# Exploring a minibinder for Replication protein A3

The target is Replication protein A3 from Timema, possibly a single domain of it.

Target sequence: MGSMDNSEIVSEPRMRVNGRHLAQFIGKPISIIGEVIKVNPNGMSLEISAVDDQRVIVNLTQPLDEPLFGLIEVRGKAHAKNIIVCDHYLVFPPEFQNSFDKTAYNNTIILLHAFANPFSV

Starting binder: SKEELRENLKKLGKNPEAYESFVYKKLLKAFGLGKEERKELKEEYEKKENKSIRNFFTEDEFKVVMKILKEEEQ

Co-folded model of the target and the binder:
């Protein structure tokens, strides 16, 4: 129990971000929604097109054991402006992939970050 | 108008609860949850079933979502 790492930051909220926000959140827990564009043949990384059309590399801690397609939410830590280290991900159920409005989501997340400092004059 | 929208957003920014509700109403719309999906989501929450779309919200987020969905029944 001597290590004081991510467990000390347990209260830090996981922030919903778009690709444009990753550079501001390096080292912080985030989630991002995007569509899988390719999976590295070794199964250790993949690339998504975020809802703001930014290409994001997603590094996995375990190889994928099944094909991965479609709309997903990636939860992890921002590693660089276009790289995430993935803790886990969720695949949108097929019945919701057509109803998800990525433009509306993009705008909502932009709004979320536009008012990060509500006390500014 | 753009000025009217900007003023409304400034007022919401000064009221944390109203701002949260506004953002989460937009989030629900973005997920494309219609009346039937929202009804199912409430039923899943009340039965504590682990359905796929429920997993996209944290517990704290879902408390806000449930408040919104209950208001919509009126």
């Amino acid at each position: 129990m001597g290590s004081m790492d991510n467990s000390e930051i347990v209260s830090e909220p996981r922030m919903r971000v778009n690709g444009r926000h990753l550079a501001q959140f390096i080292g912080k827990p985030i989630s991002i929604i995007g569509e899988v564009i390719k999976v590295n043949p070794n199964g250790m990384s993949l690339e998504i097109s975020a809802v703001d059309d930014q290409r994001v590399i997603v590094n996995l801690t375990q190889p994928l054991d099944e094909p991965l397609f479609g709309l997903i939410e990636v939860r992890g830590k921002a590693h660089a402006k276009n790289i995430i280290v993935c803790d886990h991900y969720l695949v949108f159920p097929p019945e919701f992939q057509n109803s998800f409005d990525k433009t509306a989501y993009n705008n909502t997340i932009i709004l979320l970050h536009a008012f990060a400092n509500p006390f500014s004059v | 108008s753009k000025e009217e929208l900007r003023e409304n957003l400034k007022k919401l920014g000064k009221n944390p609860e109203a701002y949260e509700s506004f953002v989460y109403k937009k989030l629900l719309k973005a997920f494309g949850l219609g009346k039937e999906e929202r009804k199912e989501l409430k039923e899943e929450y009340e039965k504590k079933e682990n359905k796929s779309i429920r997993n996209f919200f944290t517990e704290d987020e879902f408390k806000v979502v449930m408040k919104i969905l209950k208001e919509e029944e009126q």

All structures and binding outcomes here are predicted, not measured.

## Candidate 1

How is Phe31Ser + Glu61Asp expected to bind relative to the starting baseline?

Result: Likely much worse, so the baseline stays. Binder Phe31 nestles against target Phe92, Phe100 and Tyr105, while binder Glu61 forms a salt bridge with target Arg16. The variant cannot be placed reliably, but serine presumably leaves the aromatic cluster unfilled, and the shorter aspartate may struggle to reach the arginine.

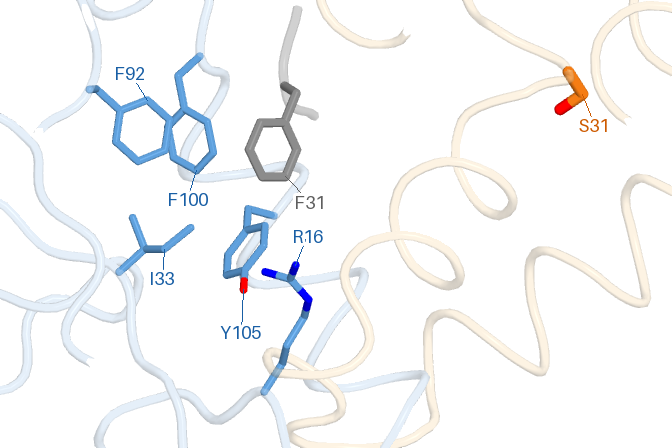
Phe31Ser on the baseline pose, old side chain gray and new orange, with target Phe92, Phe100 and Tyr105 in blue. In every panel, a dashed line is a polar contact in that particular model; the text goes by what most predictions agree on, which may be fewer bonds.

## Candidate 2

Would Val23Glu + Leu27Tyr + Ser52His + Glu61Arg be worth keeping?

Result: No, predicted binding falls sharply, leaving no dependable pose. In the baseline, Val23 touches target Leu111, Leu27 meets target Tyr105 and Thr108, and Ser52 only grazes target Pro93. Charge and bulk may disrupt this largely nonpolar packing, and binder Arg61 would probably repel target Arg16.

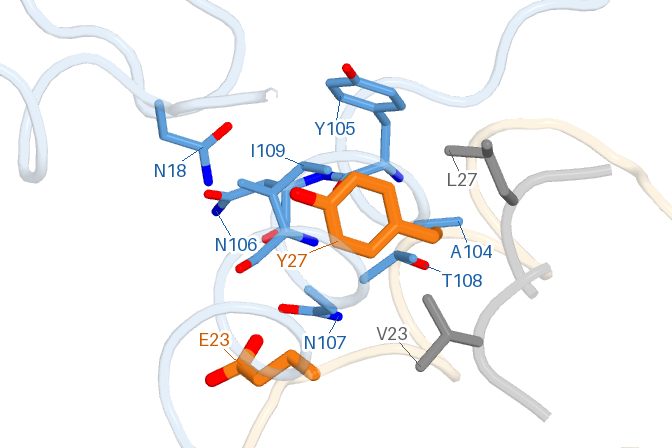
Leu27Tyr and Val23Glu on the baseline pose, with target Tyr105, Thr108 and Ile109.

## Candidate 3

Is binding lower or higher after Phe56Trp + Glu61Tyr?

Result: Far lower, by prediction. Binder Phe56 lies against target Glu73, Leu90 and Phe92, and its backbone hydrogen-bonds to target Arg16. The variant's placement is uncertain, but tryptophan may fit this site poorly, and tyrosine lacks the charge for the salt bridge.

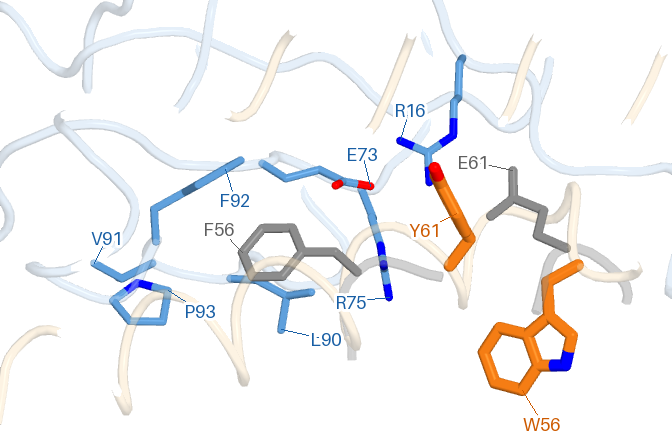
Phe56Trp and Glu61Tyr on the baseline pose, with target Arg16, Glu73, Leu90 and Phe92.

## Candidate 4

What is the expected effect of Gly13Met + Ala30Trp?

Result: Binding is likely severely impaired, and no trustworthy pose emerges. Binder Gly13, in a loop, has no lasting target contact. Binder Ala30, in helix 2, tucks against target Ala104 and Tyr105 and shares a backbone-to-backbone hydrogen bond with target Asp101. So close an approach probably leaves no room for tryptophan.

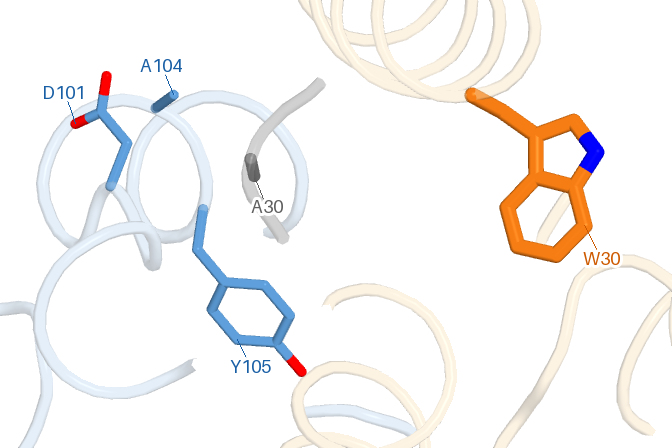
Ala30Trp on the baseline pose, with target Asp101, Ala104 and Tyr105.

## Candidate 5

Is Lys26Gln + Ala30Glu worth adopting?

Result: No, computed binding declines. Binder Lys26 rests on target Thr108 and Leu111, a turn away from the binder's Ala30. The new contacts are unresolved, though glutamine offers less hydrocarbon for packing and glutamate may force a charge into a tight space.

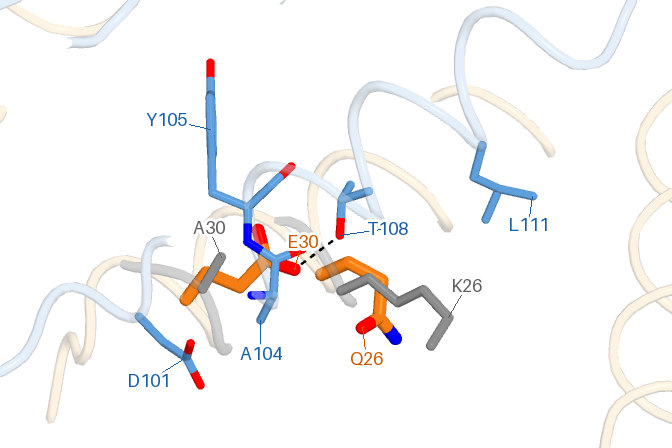
Ala30Glu and Lys26Gln with target Asp101, Ala104, Thr108 and Leu111.

## Candidate 6

Does Phe31Leu + Ile53Leu lower or raise binding?

Result: Neither; predicted binding is essentially the same, and the baseline stays. Binder Leu31 retains the contacts with target Phe92, Phe100 and Tyr105 and adds target Phe96, which binder position 53 touches both before and after. Similar hydrophobic side chains seem to suffice in this setting.

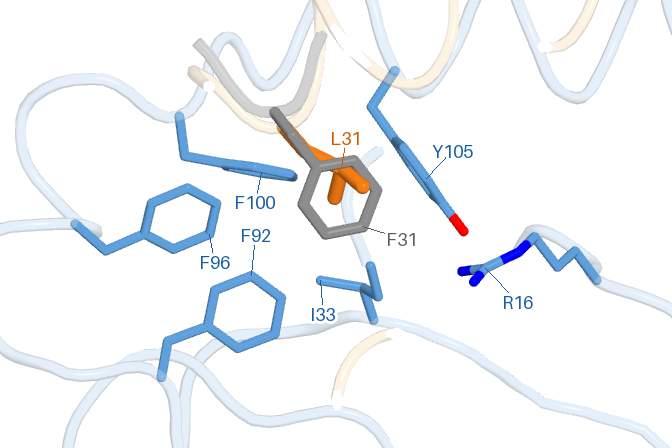
Phe31Leu with target Phe92, Phe96, Phe100 and Tyr105.

## Candidate 7

How should Val23Asn + Ala30Thr compare with the baseline?

Result: Binding is likely much weaker, with no reliable pose. Asparagine would put a polar group against target Leu111, while branched threonine may crowd target Ala104 and Tyr105. Either mutation could be responsible.

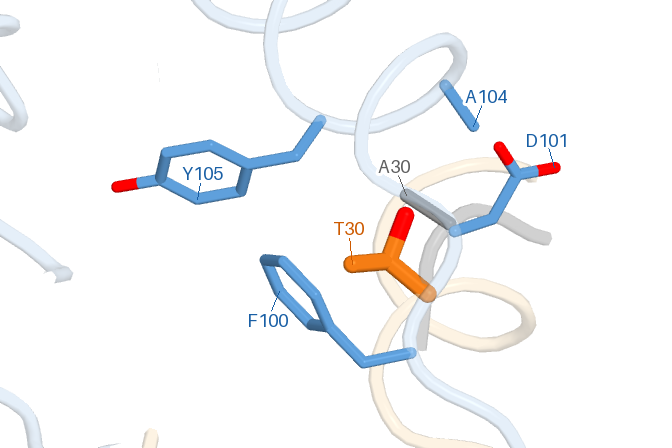
Ala30Thr with target Asp101, Ala104 and Tyr105.

## Candidate 8

Would Tyr19Ile + Val23Leu be worth keeping?

Result: Yes, predicted binding improves, and this becomes the baseline. Binder Ile19 gives up tyrosine's hydrogen bond to the backbone of target Leu111 but still touches target Phe115. Binder Leu23 reaches target Leu112 and Phe115 as well as Leu111. Elsewhere, binder Leu5 gains target Phe115, and binder Asn8 engages target Ala116 and Pro118. Fuller coverage of this hydrophobic helix plausibly outweighs the lost bond.

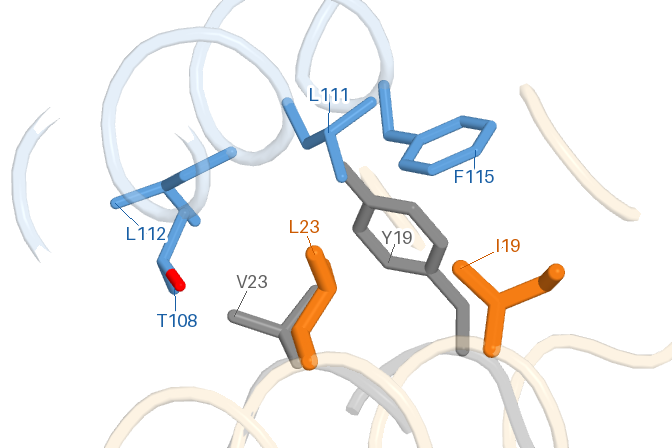
Val23Leu and Tyr19Ile with target Leu111, Leu112 and Phe115.

## Candidate 9

Is binding lower or higher after Leu5Trp + Phe56Met?

Result: Lower in the prediction. Binder Trp5 trades packing against target Phe115 for a hydrogen bond to its backbone. Binder Met56 holds target Arg16 and Phe92 but loses Glu73, Leu90 and Pro93, suggesting that a flexible chain covers less than the ring. Binder Asn8 also disengages, and added contacts at binder Phe31 apparently fail to compensate.

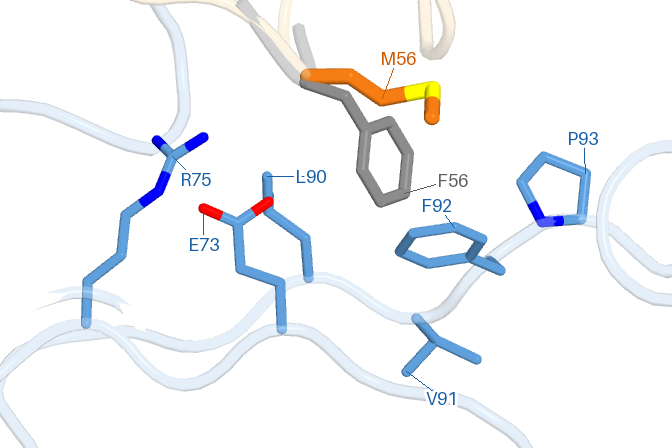
Phe56Met with target Glu73, Leu90, Phe92 and Pro93.

## Candidate 10

What is the expected effect of Lys2Leu + Asn55Met?

Result: Binding is likely improved, and both mutations carry forward. Binder position 55 exchanges a backbone hydrogen bond to target Arg75 for packing against target Pro93, a suitable nonpolar partner for methionine. Binder position 2 has no persistent contact either way. Binder Phe31 gains target Ile33 and Phe100, and binder Phe56 gains target Phe96, which may offset contacts lost from binder helix 1.

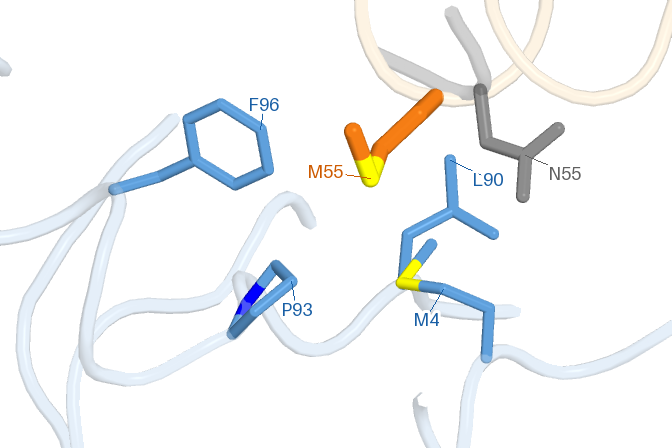
Asn55Met with target Leu90, Pro93 and Phe96.

## Candidate 11

Is Ser1Phe + Ala30Gln worth adopting?

Result: No, modelled binding drops steeply. Binder Gln30 hydrogen-bonds to target Ala104 and Thr108, but alanine's backbone bond to target Asp101 and its contact with Tyr105 vanish as the pose shifts. Binder position 1, previously unengaged, now touches target Met15 and Leu112. New contacts seem a poor substitute for the close fit alanine allows.

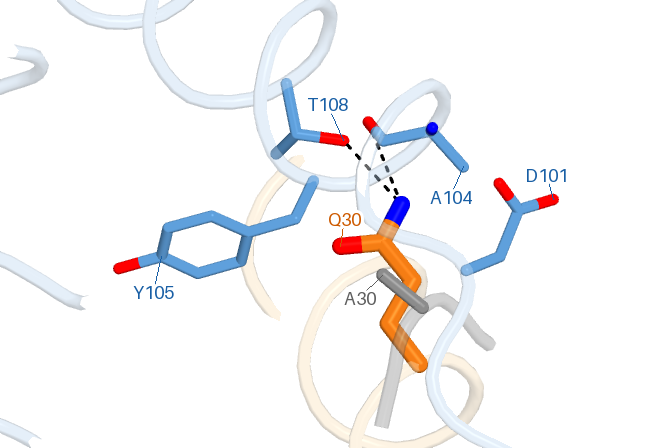
Ala30Gln with target Asp101, Ala104, Tyr105 and Thr108.

## Candidate 12

Does Glu37Tyr + Lys48Gly lower or raise binding?

Result: It raises predicted binding, setting a new baseline. Binder Glu37 has no stable contact in the preceding design, whereas Tyr37 leans on target Phe96, a plausible aromatic pairing. Binder Leu33 joins it there, and binder Leu5 regains target Phe115. The binder's loop position 48 stays off the interface, though glycine could act indirectly.

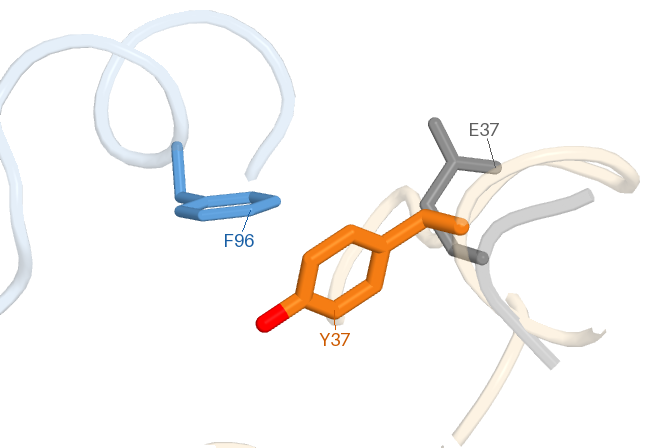
Glu37Tyr with target Phe96.

## Candidate 13

How should Arg6Glu + Leu27Ile + Glu40Gln + Lys70Glu compare with the baseline?

Result: Binding is likely stronger, and the whole set is kept. Unlike the arginine it replaces, binder Glu6 lies against target Leu111 and Phe115, presumably through its hydrocarbon portion. Binder Ile27 keeps target Thr108 but loses Tyr105, and binder positions 40 and 70 remain unengaged.

Binder helix 1 appears to resettle: its Leu2 and Leu5 reach target Leu111, while Leu5 leaves target Phe115 and Ala116. This may explain the gain, but no single mutation can be credited.

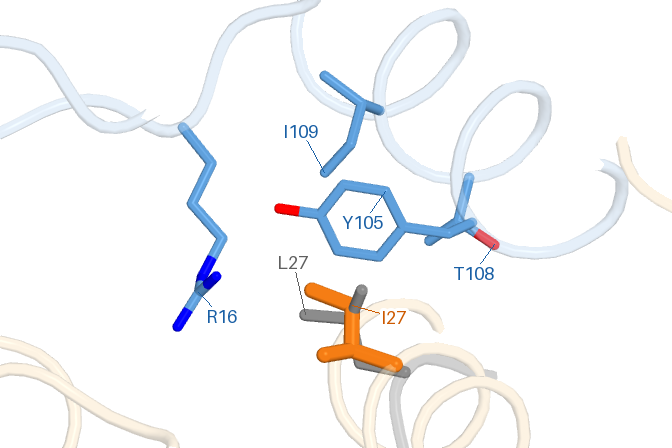
Leu27Ile with target Tyr105, Thr108 and Ile109.

## Candidate 14

Would Phe31Leu + Ser52Leu be worth keeping?

Result: No, predicted binding declines. Binder Leu31 retains target Phe92 and Phe100 but loses Ile33, Tyr105 and a backbone hydrogen bond to Ser99. Binder Leu52 newly touches target Phe96. Phe31Leu is tolerated in candidate 6, so either the ring matters more in this baseline or the accompanying mutations make the difference.

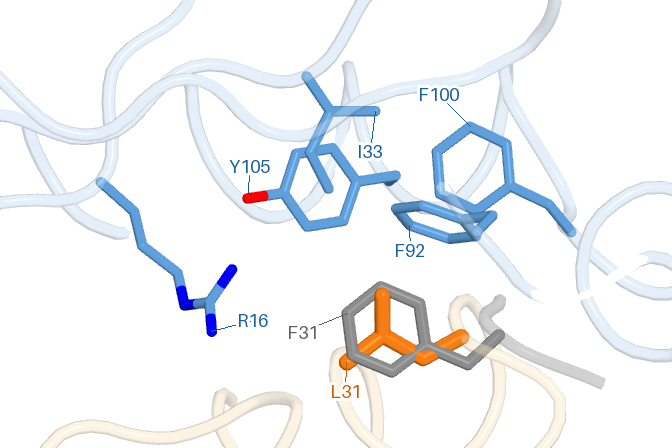
Phe31Leu with target Ile33, Phe92, Phe100 and Tyr105.

## Candidate 15

Is binding lower or higher after Ile19Met + Ala30Tyr + Phe31Tyr + Arg54Gln?

Result: Much lower as computed, without a credible pose. In the baseline, Ile19 contacts target Phe115 and Arg54 merely brushes target Arg75 and Leu90. The tyrosines are likelier causes, since one may overfill the alanine site and the other bury a hydroxyl in the target's aromatic cluster.

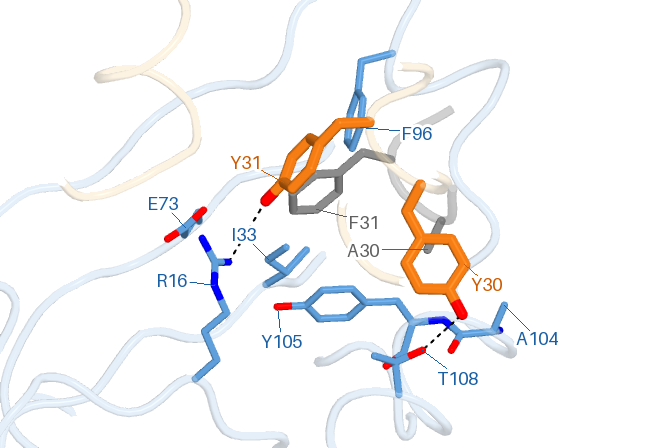
Phe31Tyr and Ala30Tyr with target Ile33, Phe96, Ala104 and Tyr105.

## Candidate 16

What is the expected effect of Leu2Phe + Lys10Met + Leu33Glu + Phe57His?

Result: Binding is likely greatly impaired. Binder position 10 loses target Phe115, and position 33, now charged, loses target Phe96. The pose shifts, and the backbone bond to target Arg16 passes from binder Phe56 to Met55. Binder Phe2 adds target Ile110, and binder His57, replacing a barely engaged ring, meets target Arg14, Glu73 and Arg75. These gains apparently cannot repay the lost packing.

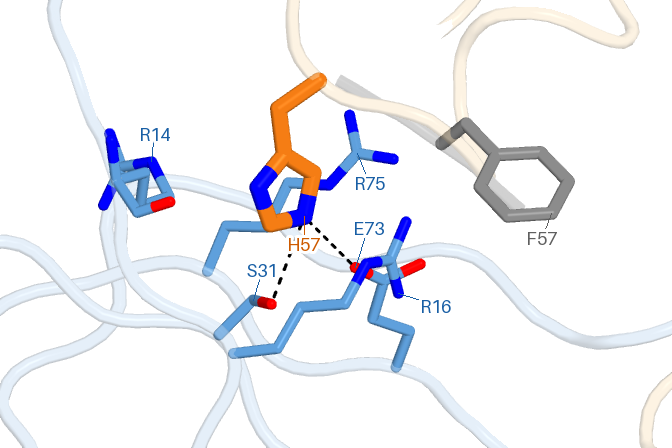
Phe57His with target Arg14, Glu73 and Arg75, the baseline binder overlaid on the new pose.

## Candidate 17

Is Phe56Val + Glu61Gln worth adopting?

Result: No, predicted binding weakens greatly. Binder Val56 keeps the backbone bond to target Arg16 but no longer reaches target Phe92. Binder Gln61 reduces the salt bridge with that arginine to a hydrogen bond. Binder Leu9, Tyr37 and Asp60 lose contacts too. Ring size and negative charge may both matter.

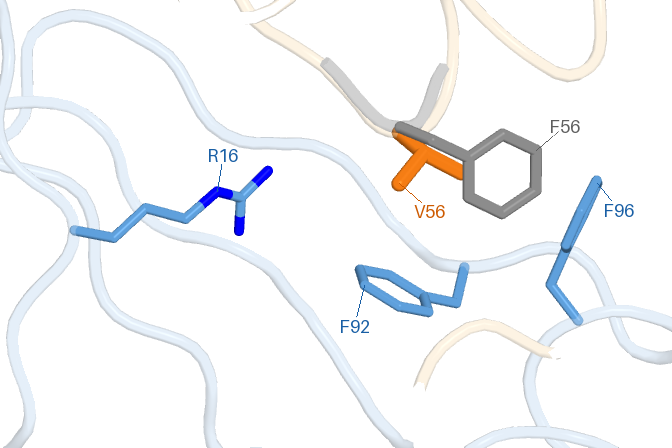
Phe56Val with target Arg16, Phe92 and Phe96.

## Candidate 18

Does Leu33Met + Glu61Lys lower or raise binding?

Result: It lowers expected binding. Binder Met33 still touches target Phe96, but Lys61 abandons target Arg16, and nearby binder Thr58 and Asp60 release target Arg75 and Arg14, respectively. Charge reversal is the more probable cause.

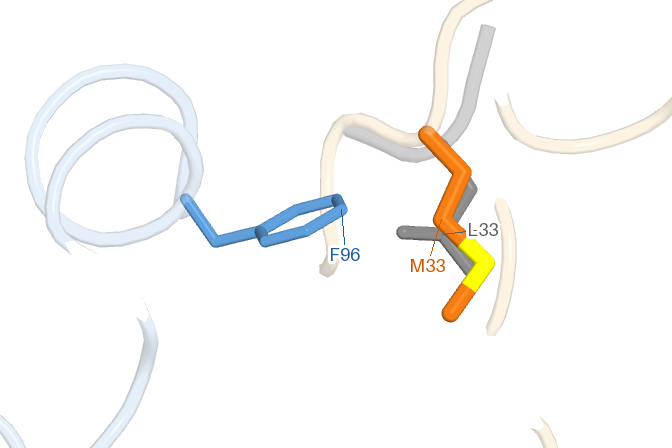
Leu33Met with target Phe96.

## Which design comes out best?

Candidate 13 is predicted to bind far better than the start, with a confidently modelled interface. It carries Lys2Leu + Arg6Glu + Tyr19Ile + Val23Leu + Leu27Ile + Glu37Tyr + Glu40Gln + Lys48Gly + Asn55Met + Lys70Glu.

Final binder: SLEELEENLKKLGKNPEAIESFLYKKILKAFGLGKEYRKQLKEEYEKGENKSIRMFFTEDEFKVVMKILEEEEQ

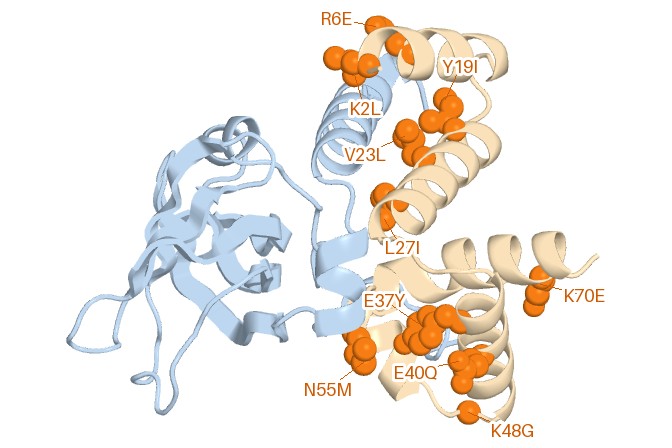
The final complex, target pale blue and binder pale orange, with side chains that differ from the start as orange spheres.

## What does this target want from a binder?

Because mutations come in groups, preferences at single positions are inferences. The predictions favor broad, mostly nonpolar coverage of the target helix bearing Thr108, Leu111, Leu112 and Phe115, supplied by binder leucines 2, 5, 9 and 23 and isoleucines 19 and 27. They also favor hydrophobic or aromatic groups around target Pro93 and Phe96, as with binder Leu33, Tyr37 and Met55.

The favored anchors on the binder are tiny Ala30 beside target Asp101, Phe31 in the aromatic cluster, Phe56 against target Phe92, and negatively charged Glu61 opposite target Arg16. Every candidate replacing binder Ala30, Phe56 or Glu61 is predicted to bind worse, while leucine at position 31 is tolerated in only one setting. The predictions therefore argue against enlarging binder position 30, swapping the ring at 56, shortening, neutralizing or reversing the acid at 61, and placing polar side chains at 23, 31 or 33.